Nanobody mutations at the surface of YggL

A phenylalanine followed by a run of glycines marks this site on YggL, a 50S ribosome-binding protein from Gammaproteobacteria. The binder is a 118-residue nanobody.

Target sequence: MKSLSAHEINKPRNRRLRKKLRIAEFREFGIDIRIVFCREIISHDAALDLWIDFVESQDWAFGGGGNEGGESFSGFICHSGRGTLAEPDLLAIQEWSKKQNWIKNVTHNLQDAWHSN

Starting nanobody: EVQLVESGGRLVRTGGSLRLSCAASGSTSDIDLVGWFRQAPGKEREVVALILIGDGRTWHADFVKGRFTISRDNAKNTVYLQMNSLKPEDTAVYYCAALLYPTRKAYWGQGTQVTVSS

Here is the predicted structure of the unmutated complex.
Amino acid sequence: MKSLSAHEINKPRNRRLRKKLRIAEFREFGIDIRIVFCREIISHDAALDLWIDFVESQDWAFGGGGNEGGESFSGFICHSGRGTLAEPDLLAIQEWSKKQNWIKNVTHNLQDAWHSN
Amino acid sequence: EVQLVESGGRLVRTGGSLRLSCAASGSTSDIDLVGWFRQAPGKEREVVALILIGDGRTWHADFVKGRFTISRDNAKNTVYLQMNSLKPEDTAVYYCAALLYPTRKAYWGQGTQVTVSS
Repeated sequence: MKSLSAHEINKPRNRRLRKKLRIAEFREFGIDIRIVFCREIISHDAALDLWIDFVESQDWAFGGGGNEGGESFSGFICHSGRGTLAEPDLLAIQEWSKKQNWIKNVTHNLQDAWHSN
Repeated sequence: EVQLVESGGRLVRTGGSLRLSCAASGSTSDIDLVGWFRQAPGKEREVVALILIGDGRTWHADFVKGRFTISRDNAKNTVYLQMNSLKPEDTAVYYCAALLYPTRKAYWGQGTQVTVSS
């Protein structure tokens, strides 16, 4: 499904179409994410593996990455099927990240998973 | 095995437009996600845009929103990056990558150079 413009999102539509298009009360959110980590503690690949393990444990999908030699990775997470991420999911990321001694910083925010461009 | 070939990179003036292509071949039915990444000299590689192959959801980095659009043509096994309103800071080698999530395997193209002149 192509992203809708602001004009198209705001057109009056019946409930069935709003649900099909993921607009209004049927908006689905994902999370923009950037993780900065300490290379002295963990390699980029190991950090990414632990992150992906967490994402999969939540039944989320992640797209993104970073430079092999870098100290960060970033991208977007969304529900693996129908569904939305919300404030409790931001909290789950915060709680998971506090348990990781290799994370320096996590930047995360909700973003429309379908109509965000 | 999946092979990716990027094309379309060239010299273009500030404000110009360019479309990049990423043609996929080989065992393409298992690809979960395709992305465009870029790397300028002396900088880390960064994600530009992503498309989930299963349902067509897309994501664009903030620094390209409203200017770049990722899309696909499933019939041609090709993913595109339409680049509008180009700026000198968009100068980079652009890579496409395919990800196969259960195996966490990634395949990278060789890159295509985009140069934006003033």

All structures and binding changes here are computed predictions, not measurements. Each design mutates the template, the best nanobody so far, and only an improvement replaces it. Mutated residues always belong to the binder, and numbering is sequential along each chain, not by an antibody scheme.

Problem: With histidine in place of Leu50, phenylalanine in place of Leu52 and tryptophan in place of Arg57, does predicted binding match, exceed or fall short of the template's?

Solution: It falls far short. In the template's CDR2, Leu50 rests on target Gly63, Leu52 grazes target Cys78, and Arg57 lies against target Cys78, Ala113 and Trp114. The mutant cannot be placed reliably.

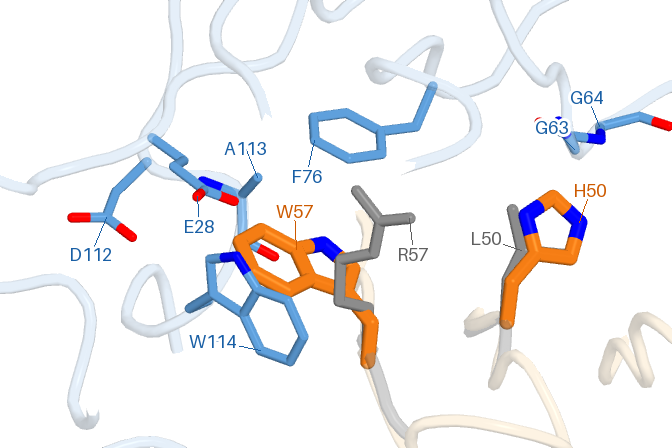
Tryptophan in place of Arg57 and histidine in place of Leu50, overlaid on the template pose near target Trp114 and Gly63, with old side chains gray, new ones orange and target residues blue. These views use one predicted model apiece and draw its polar contacts as dashes; only those that persist from model to model count as bonds in the text.

Problem: Rate valine in place of Leu33, asparagine in place of Leu52 and threonine in place of Arg57: helpful, hurtful or neutral?

Solution: Very hurtful to predicted binding. Leu33 of CDR1 ordinarily covers target Gly63. Shorter side chains may loosen the packing, but no dependable pose shows this.

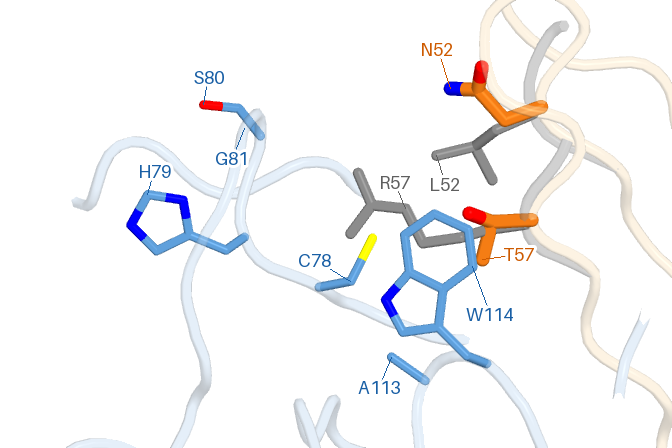
Threonine in place of Arg57 and asparagine in place of Leu52, overlaid near target Cys78 and Trp114.

Problem: How does asparagine in place of Arg104 affect the modelled bound state?

Solution: It is greatly destabilised, leaving the pose uncertain. This CDR3 arginine lies on Ile52 of a target helix and forms salt bridges with its Asp53 and Glu56. Asparagine probably lacks the necessary reach and charge.

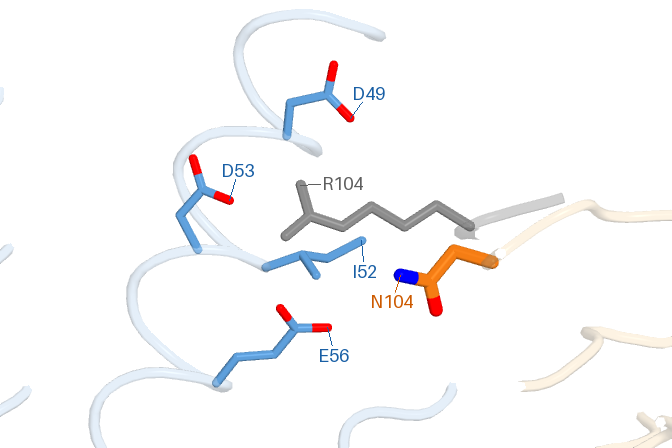
Asparagine in place of Arg104, overlaid near target Ile52, Asp53 and Glu56.

Problem: Do isoleucine in place of Leu50, aspartate in place of Arg57 and phenylalanine in place of Tyr101 help or harm?

Solution: They harm predicted binding severely, and no clear pose emerges. Tyr101 of CDR3 hydrogen-bonds to the backbone of target Phe62 and Gly63. Phenylalanine lacks its hydroxyl, though the charge reversal at position 57 could also be responsible.

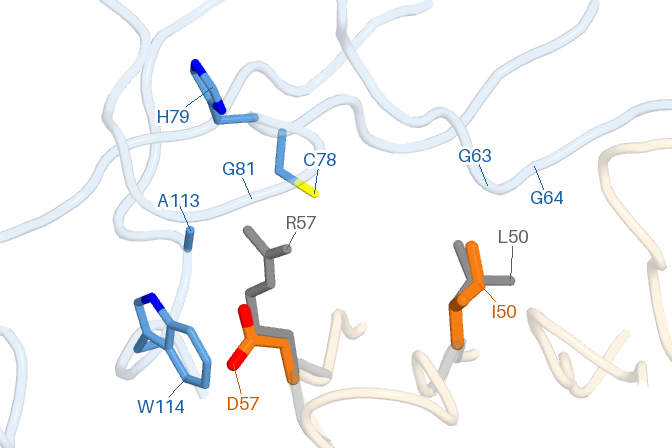
Aspartate in place of Arg57 and isoleucine in place of Leu50, overlaid near target His79 and Gly63.

Problem: What is the net effect of glutamate in place of Leu52, tyrosine in place of Asp55 and asparagine in place of Arg104?

Solution: A large predicted loss, with no trustworthy pose. Asp55 of CDR2 normally touches target Trp114, but Asn104 is damaging alone, so the other mutations cannot be judged.

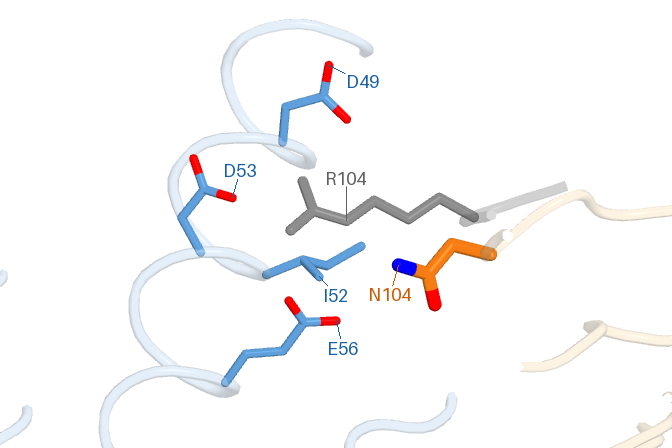
Asparagine in place of Arg104, overlaid beside target Asp49, Asp53 and Glu56.

Problem: With only tryptophan in place of Arg57, does the design match, exceed or fall short of the template?

Solution: Its predicted binding falls far short, and its placement is unresolved. Besides packing, Arg57 hydrogen-bonds to the backbone of target His79. A rigid ring presumably cannot stand in for that flexible stem and polar tip.

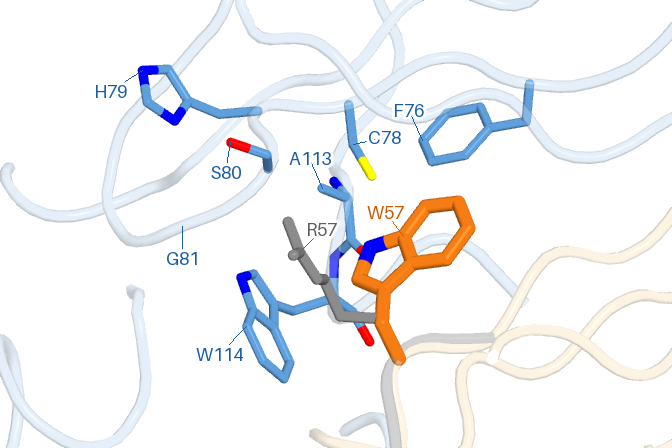
Tryptophan in place of Arg57, overlaid near target His79, Ala113 and Trp114.

Problem: Rate aspartate in place of Ser29, leucine in place of Asp55 and glycine in place of Tyr101: helpful, hurtful or neutral?

Solution: Very hurtful, by prediction, with no settled pose. Ser29 has no lasting target contact, so suspicion falls on Asp55 or on Tyr101, which leans against target Phe62.

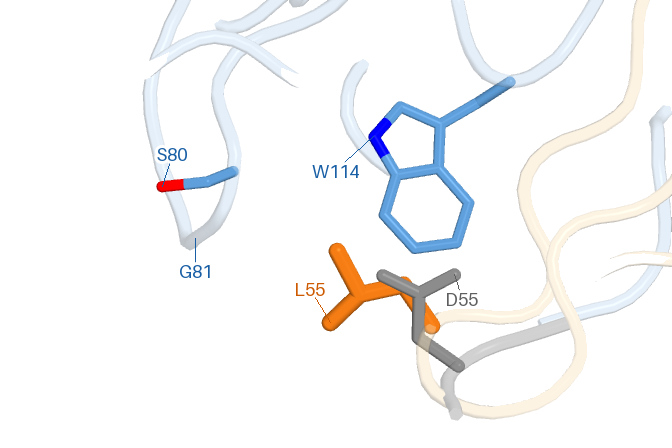
Leucine in place of Asp55, near target Ser80, Gly81 and Trp114.

Problem: How do valine in place of Trp59, arginine in place of Tyr101 and lysine in place of Arg104 affect the modelled bound state?

Solution: It is strongly destabilised and poorly defined. Trp59 of CDR2 hydrogen-bonds to target Asp32 and covers target Gly75 and Phe76. Small, nonpolar valine seems a poor substitute, although its effect is not isolated.

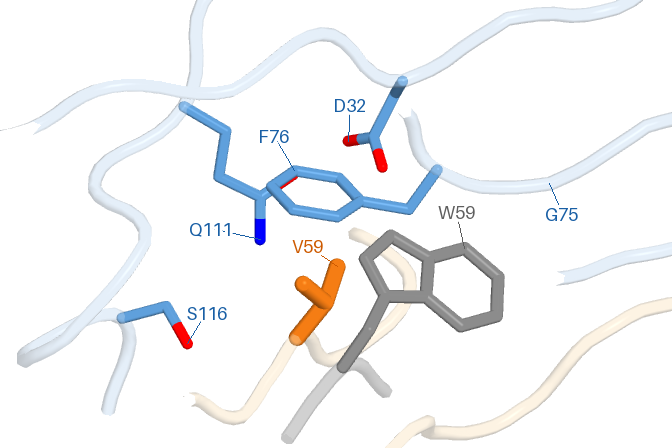
Valine in place of Trp59, near target Asp32, Gly75 and Phe76.

Problem: Plainly, does tryptophan in place of Asp55 help or harm?

Solution: It greatly harms predicted binding, and no reliable pose remains. Asp55 sits against target Trp114 and bonds backbone to backbone with target Met1. A bulky ring may crowd that arrangement.

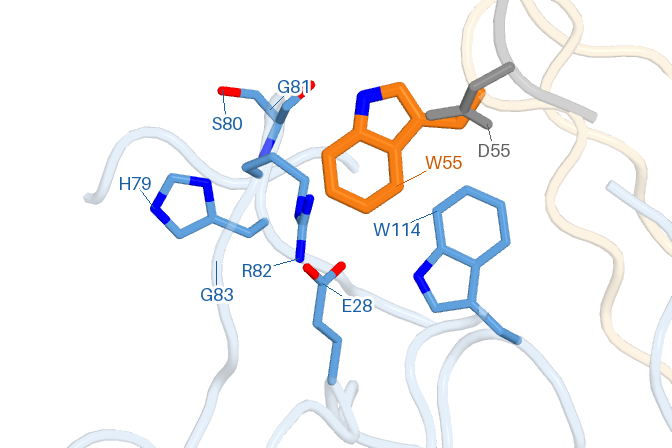
Tryptophan in place of Asp55, overlaid near target Gly81 and Trp114.

Problem: What is the net effect of aspartate in place of Ser29, isoleucine in place of Leu33 and glutamine in place of Leu99?

Solution: A large predicted gain, and all three enter the template. Asp29 makes no stable contact, Ile33 still covers target Gly63, and CDR3 position 99 shifts from brushing target Gly64 to brushing Phe62. These small changes do not explain the gain.

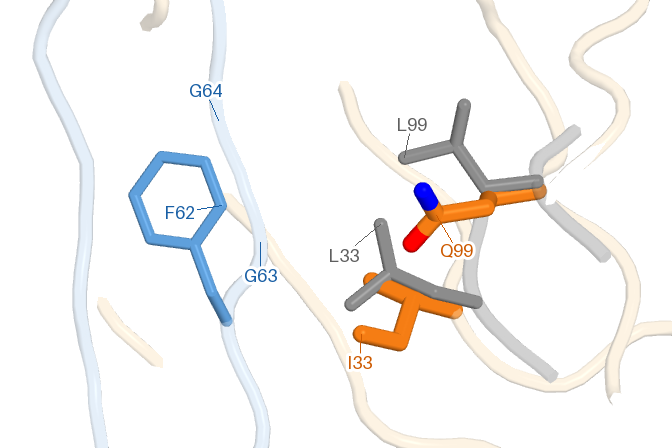
Isoleucine in place of Leu33 and glutamine in place of Leu99, near target Phe62, Gly63 and Gly64.

Problem: With asparagine in place of Trp59, does predicted binding match, exceed or fall short of the new template's?

Solution: It falls far short, without a credible pose. Asparagine can donate hydrogen bonds, but probably cannot span target Asp32 and Phe76 as tryptophan does.

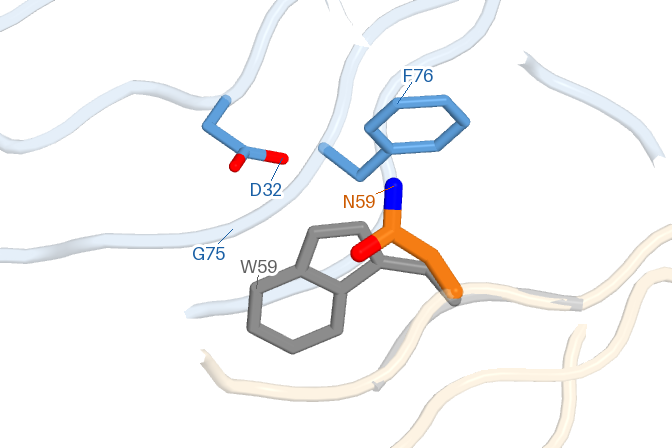
Asparagine in place of Trp59, overlaid near target Asp32 and Phe76.

Problem: Rate serine in place of Arg57: helps, hurts or neutral?

Solution: It hurts predicted binding badly, leaving the placement in doubt. Serine is probably too short to bridge target His79 and Trp114. Since tryptophan also loses here, bulk alone seems insufficient.

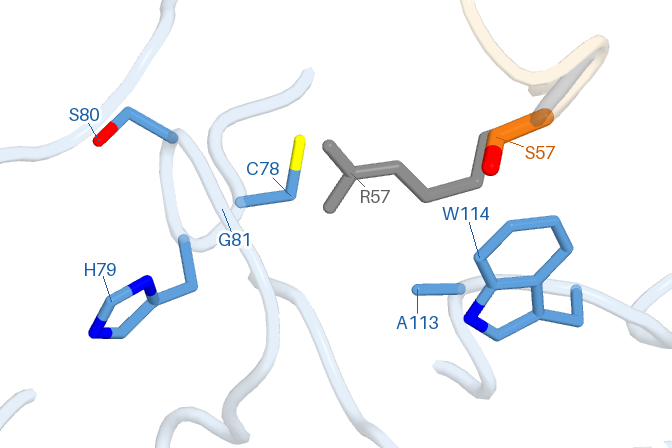
Serine in place of Arg57, overlaid near target Cys78, His79 and Trp114.

Problem: How do alanine in place of Ile33, leucine in place of Gln99 and lysine in place of Tyr101 affect the modelled bound state?

Solution: It is destabilised. Ala33 loses touch with target Gly63, and Leu99 settling on target Gly63 and Gly64 apparently does not compensate. Tyr101 has no persistent contact in this template, and lysine adds none.

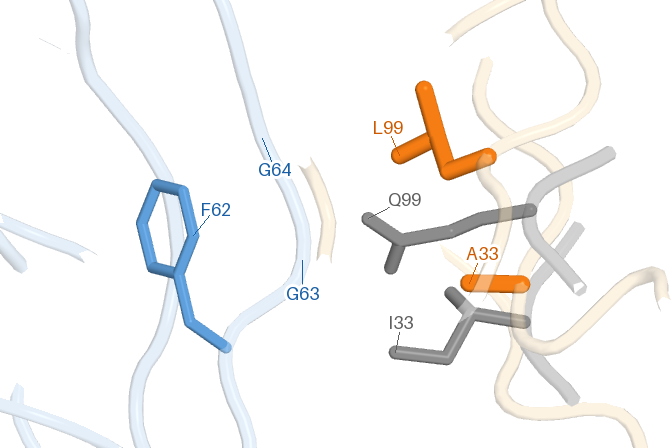
Leucine in place of Gln99 and alanine in place of Ile33, near target Gly63 and Gly64.

Problem: Do glutamate in place of Gly56, asparagine in place of Arg57 and tyrosine in place of Trp59 help or harm?

Solution: They sharply harm predicted binding, and the pose is unclear. Gly56 only skims target Met1, while the other two positions are sensitive individually and so are likelier causes.

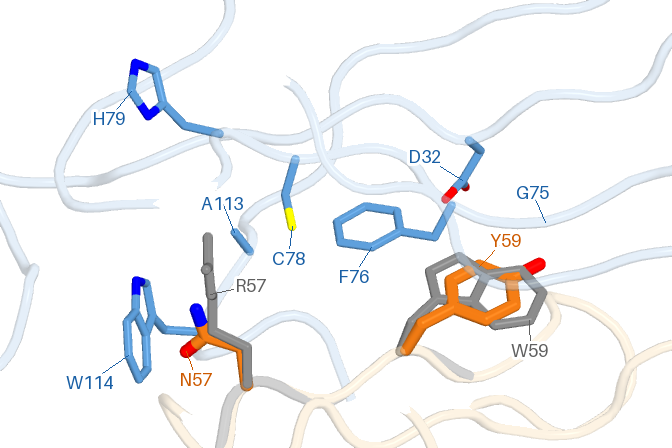
Tyrosine in place of Trp59 and asparagine in place of Arg57, overlaid near target Asp32, Phe76 and His79.

Problem: What is the net effect of valine in place of Leu52?

Solution: A large predicted loss, with no firm pose. Leucine's faint contact with target Cys78 does not explain it; perhaps leucine supports the shape of CDR2.

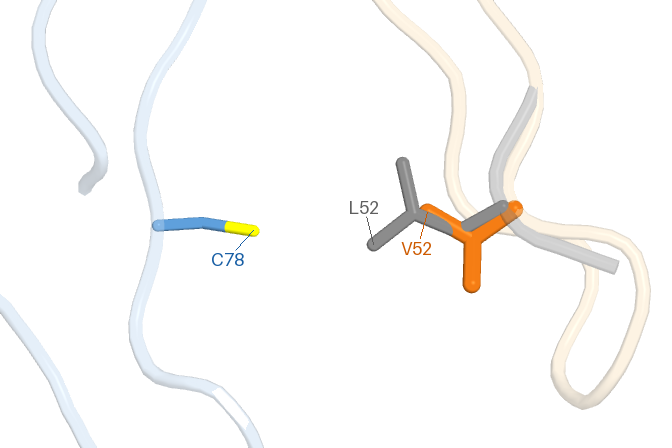
Valine in place of Leu52, overlaid near target Cys78.

Problem: With leucine in place of Gln99, lysine in place of Tyr101 and proline in place of Ala106, does predicted binding match, exceed or fall short of the template's?

Solution: It exceeds it, and this design becomes the template. Leu99 skims target Phe62 through Gly64, Lys101 has no steady partner, and Pro106 newly brushes target Gly64. Proline may stiffen CDR3, but these light contacts leave the cause open.

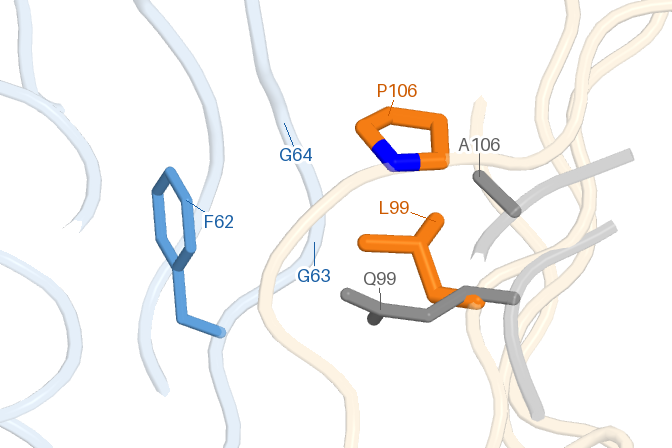
Leucine in place of Gln99 and proline in place of Ala106, near target Phe62 and Gly64.

Problem: Rate glutamine in place of Leu99, alone: helps, hurts or neutral?

Solution: It helps predicted binding and is kept. Where leucine only skims the strand, glutamine hydrogen-bonds to the backbone of target Phe62 and Gly64 and rests on Gly63. Glycines leave backbone accessible, which likely suits an amide. Binder Thr103 also gains contact with target Glu56.

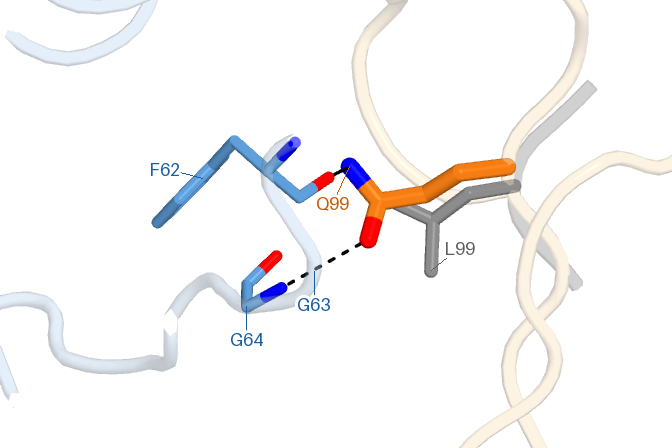
Glutamine in place of Leu99, near target Phe62, Gly63 and Gly64.

Problem: How do proline in place of Ile33, tyrosine in place of Arg57 and valine in place of Arg104 affect the modelled bound state?

Solution: It is heavily destabilised, with no convincing pose. Arg104 now only grazes target Ile52, so likelier causes are losing Arg57 or disturbing Ile33, which lies on target Phe62 and Gly63.

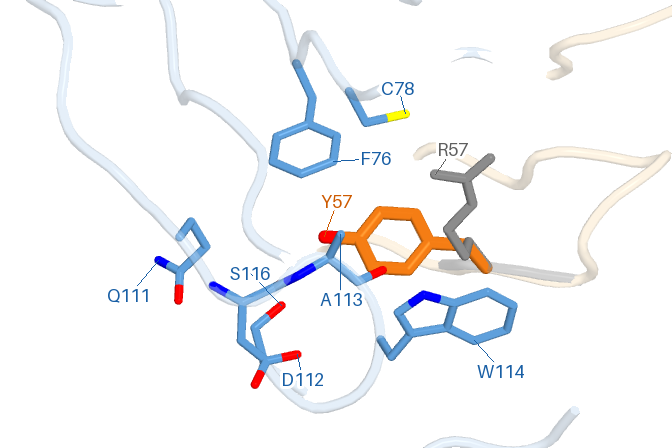
Tyrosine in place of Arg57, overlaid near target Cys78, Ala113 and Trp114.

The best design carries Asp29, Ile33, Gln99, Lys101 and Pro106. Its interface is confidently modelled, and its predicted binding far exceeds the starting nanobody's.

Final sequence: EVQLVESGGRLVRTGGSLRLSCAASGSTDDIDIVGWFRQAPGKEREVVALILIGDGRTWHADFVKGRFTISRDNAKNTVYLQMNSLKPEDTAVYYCAAQLKPTRKPYWGQGTQVTVSS

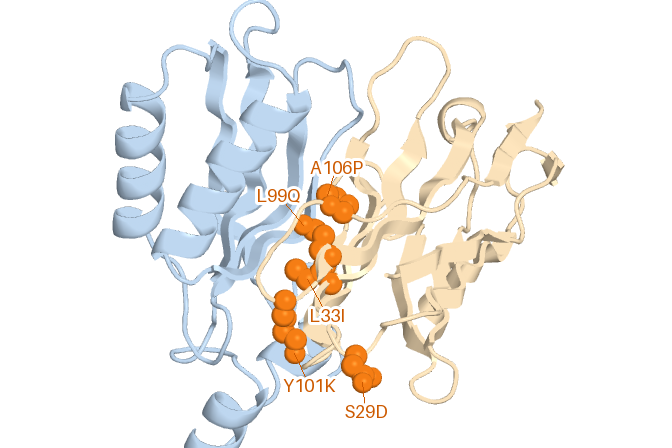
The final complex, with the target pale blue, the binder pale orange and side chains that differ from the start as orange spheres.

Along the target's glycine-rich strand, the predictions favor hydrophobic cover from binder Ile33, Phe37 and Leu50, with glutamine at 99 to bond to the backbone. In CDR2 they favor leucine at 52, compact aspartate at 55, arginine at 57 reaching target His79 and Trp114, and tryptophan at 59 across target Asp32 and Phe76. The target's acidic helix appears to want a long, positive CDR3 side chain: Arg104 at first, and in the final model Lys105, paired with target Asp45 and Asp49. The predictions argue against shrinking binder positions 52, 57 or 59, putting tryptophan at 55 or 57, and placing asparagine at 104.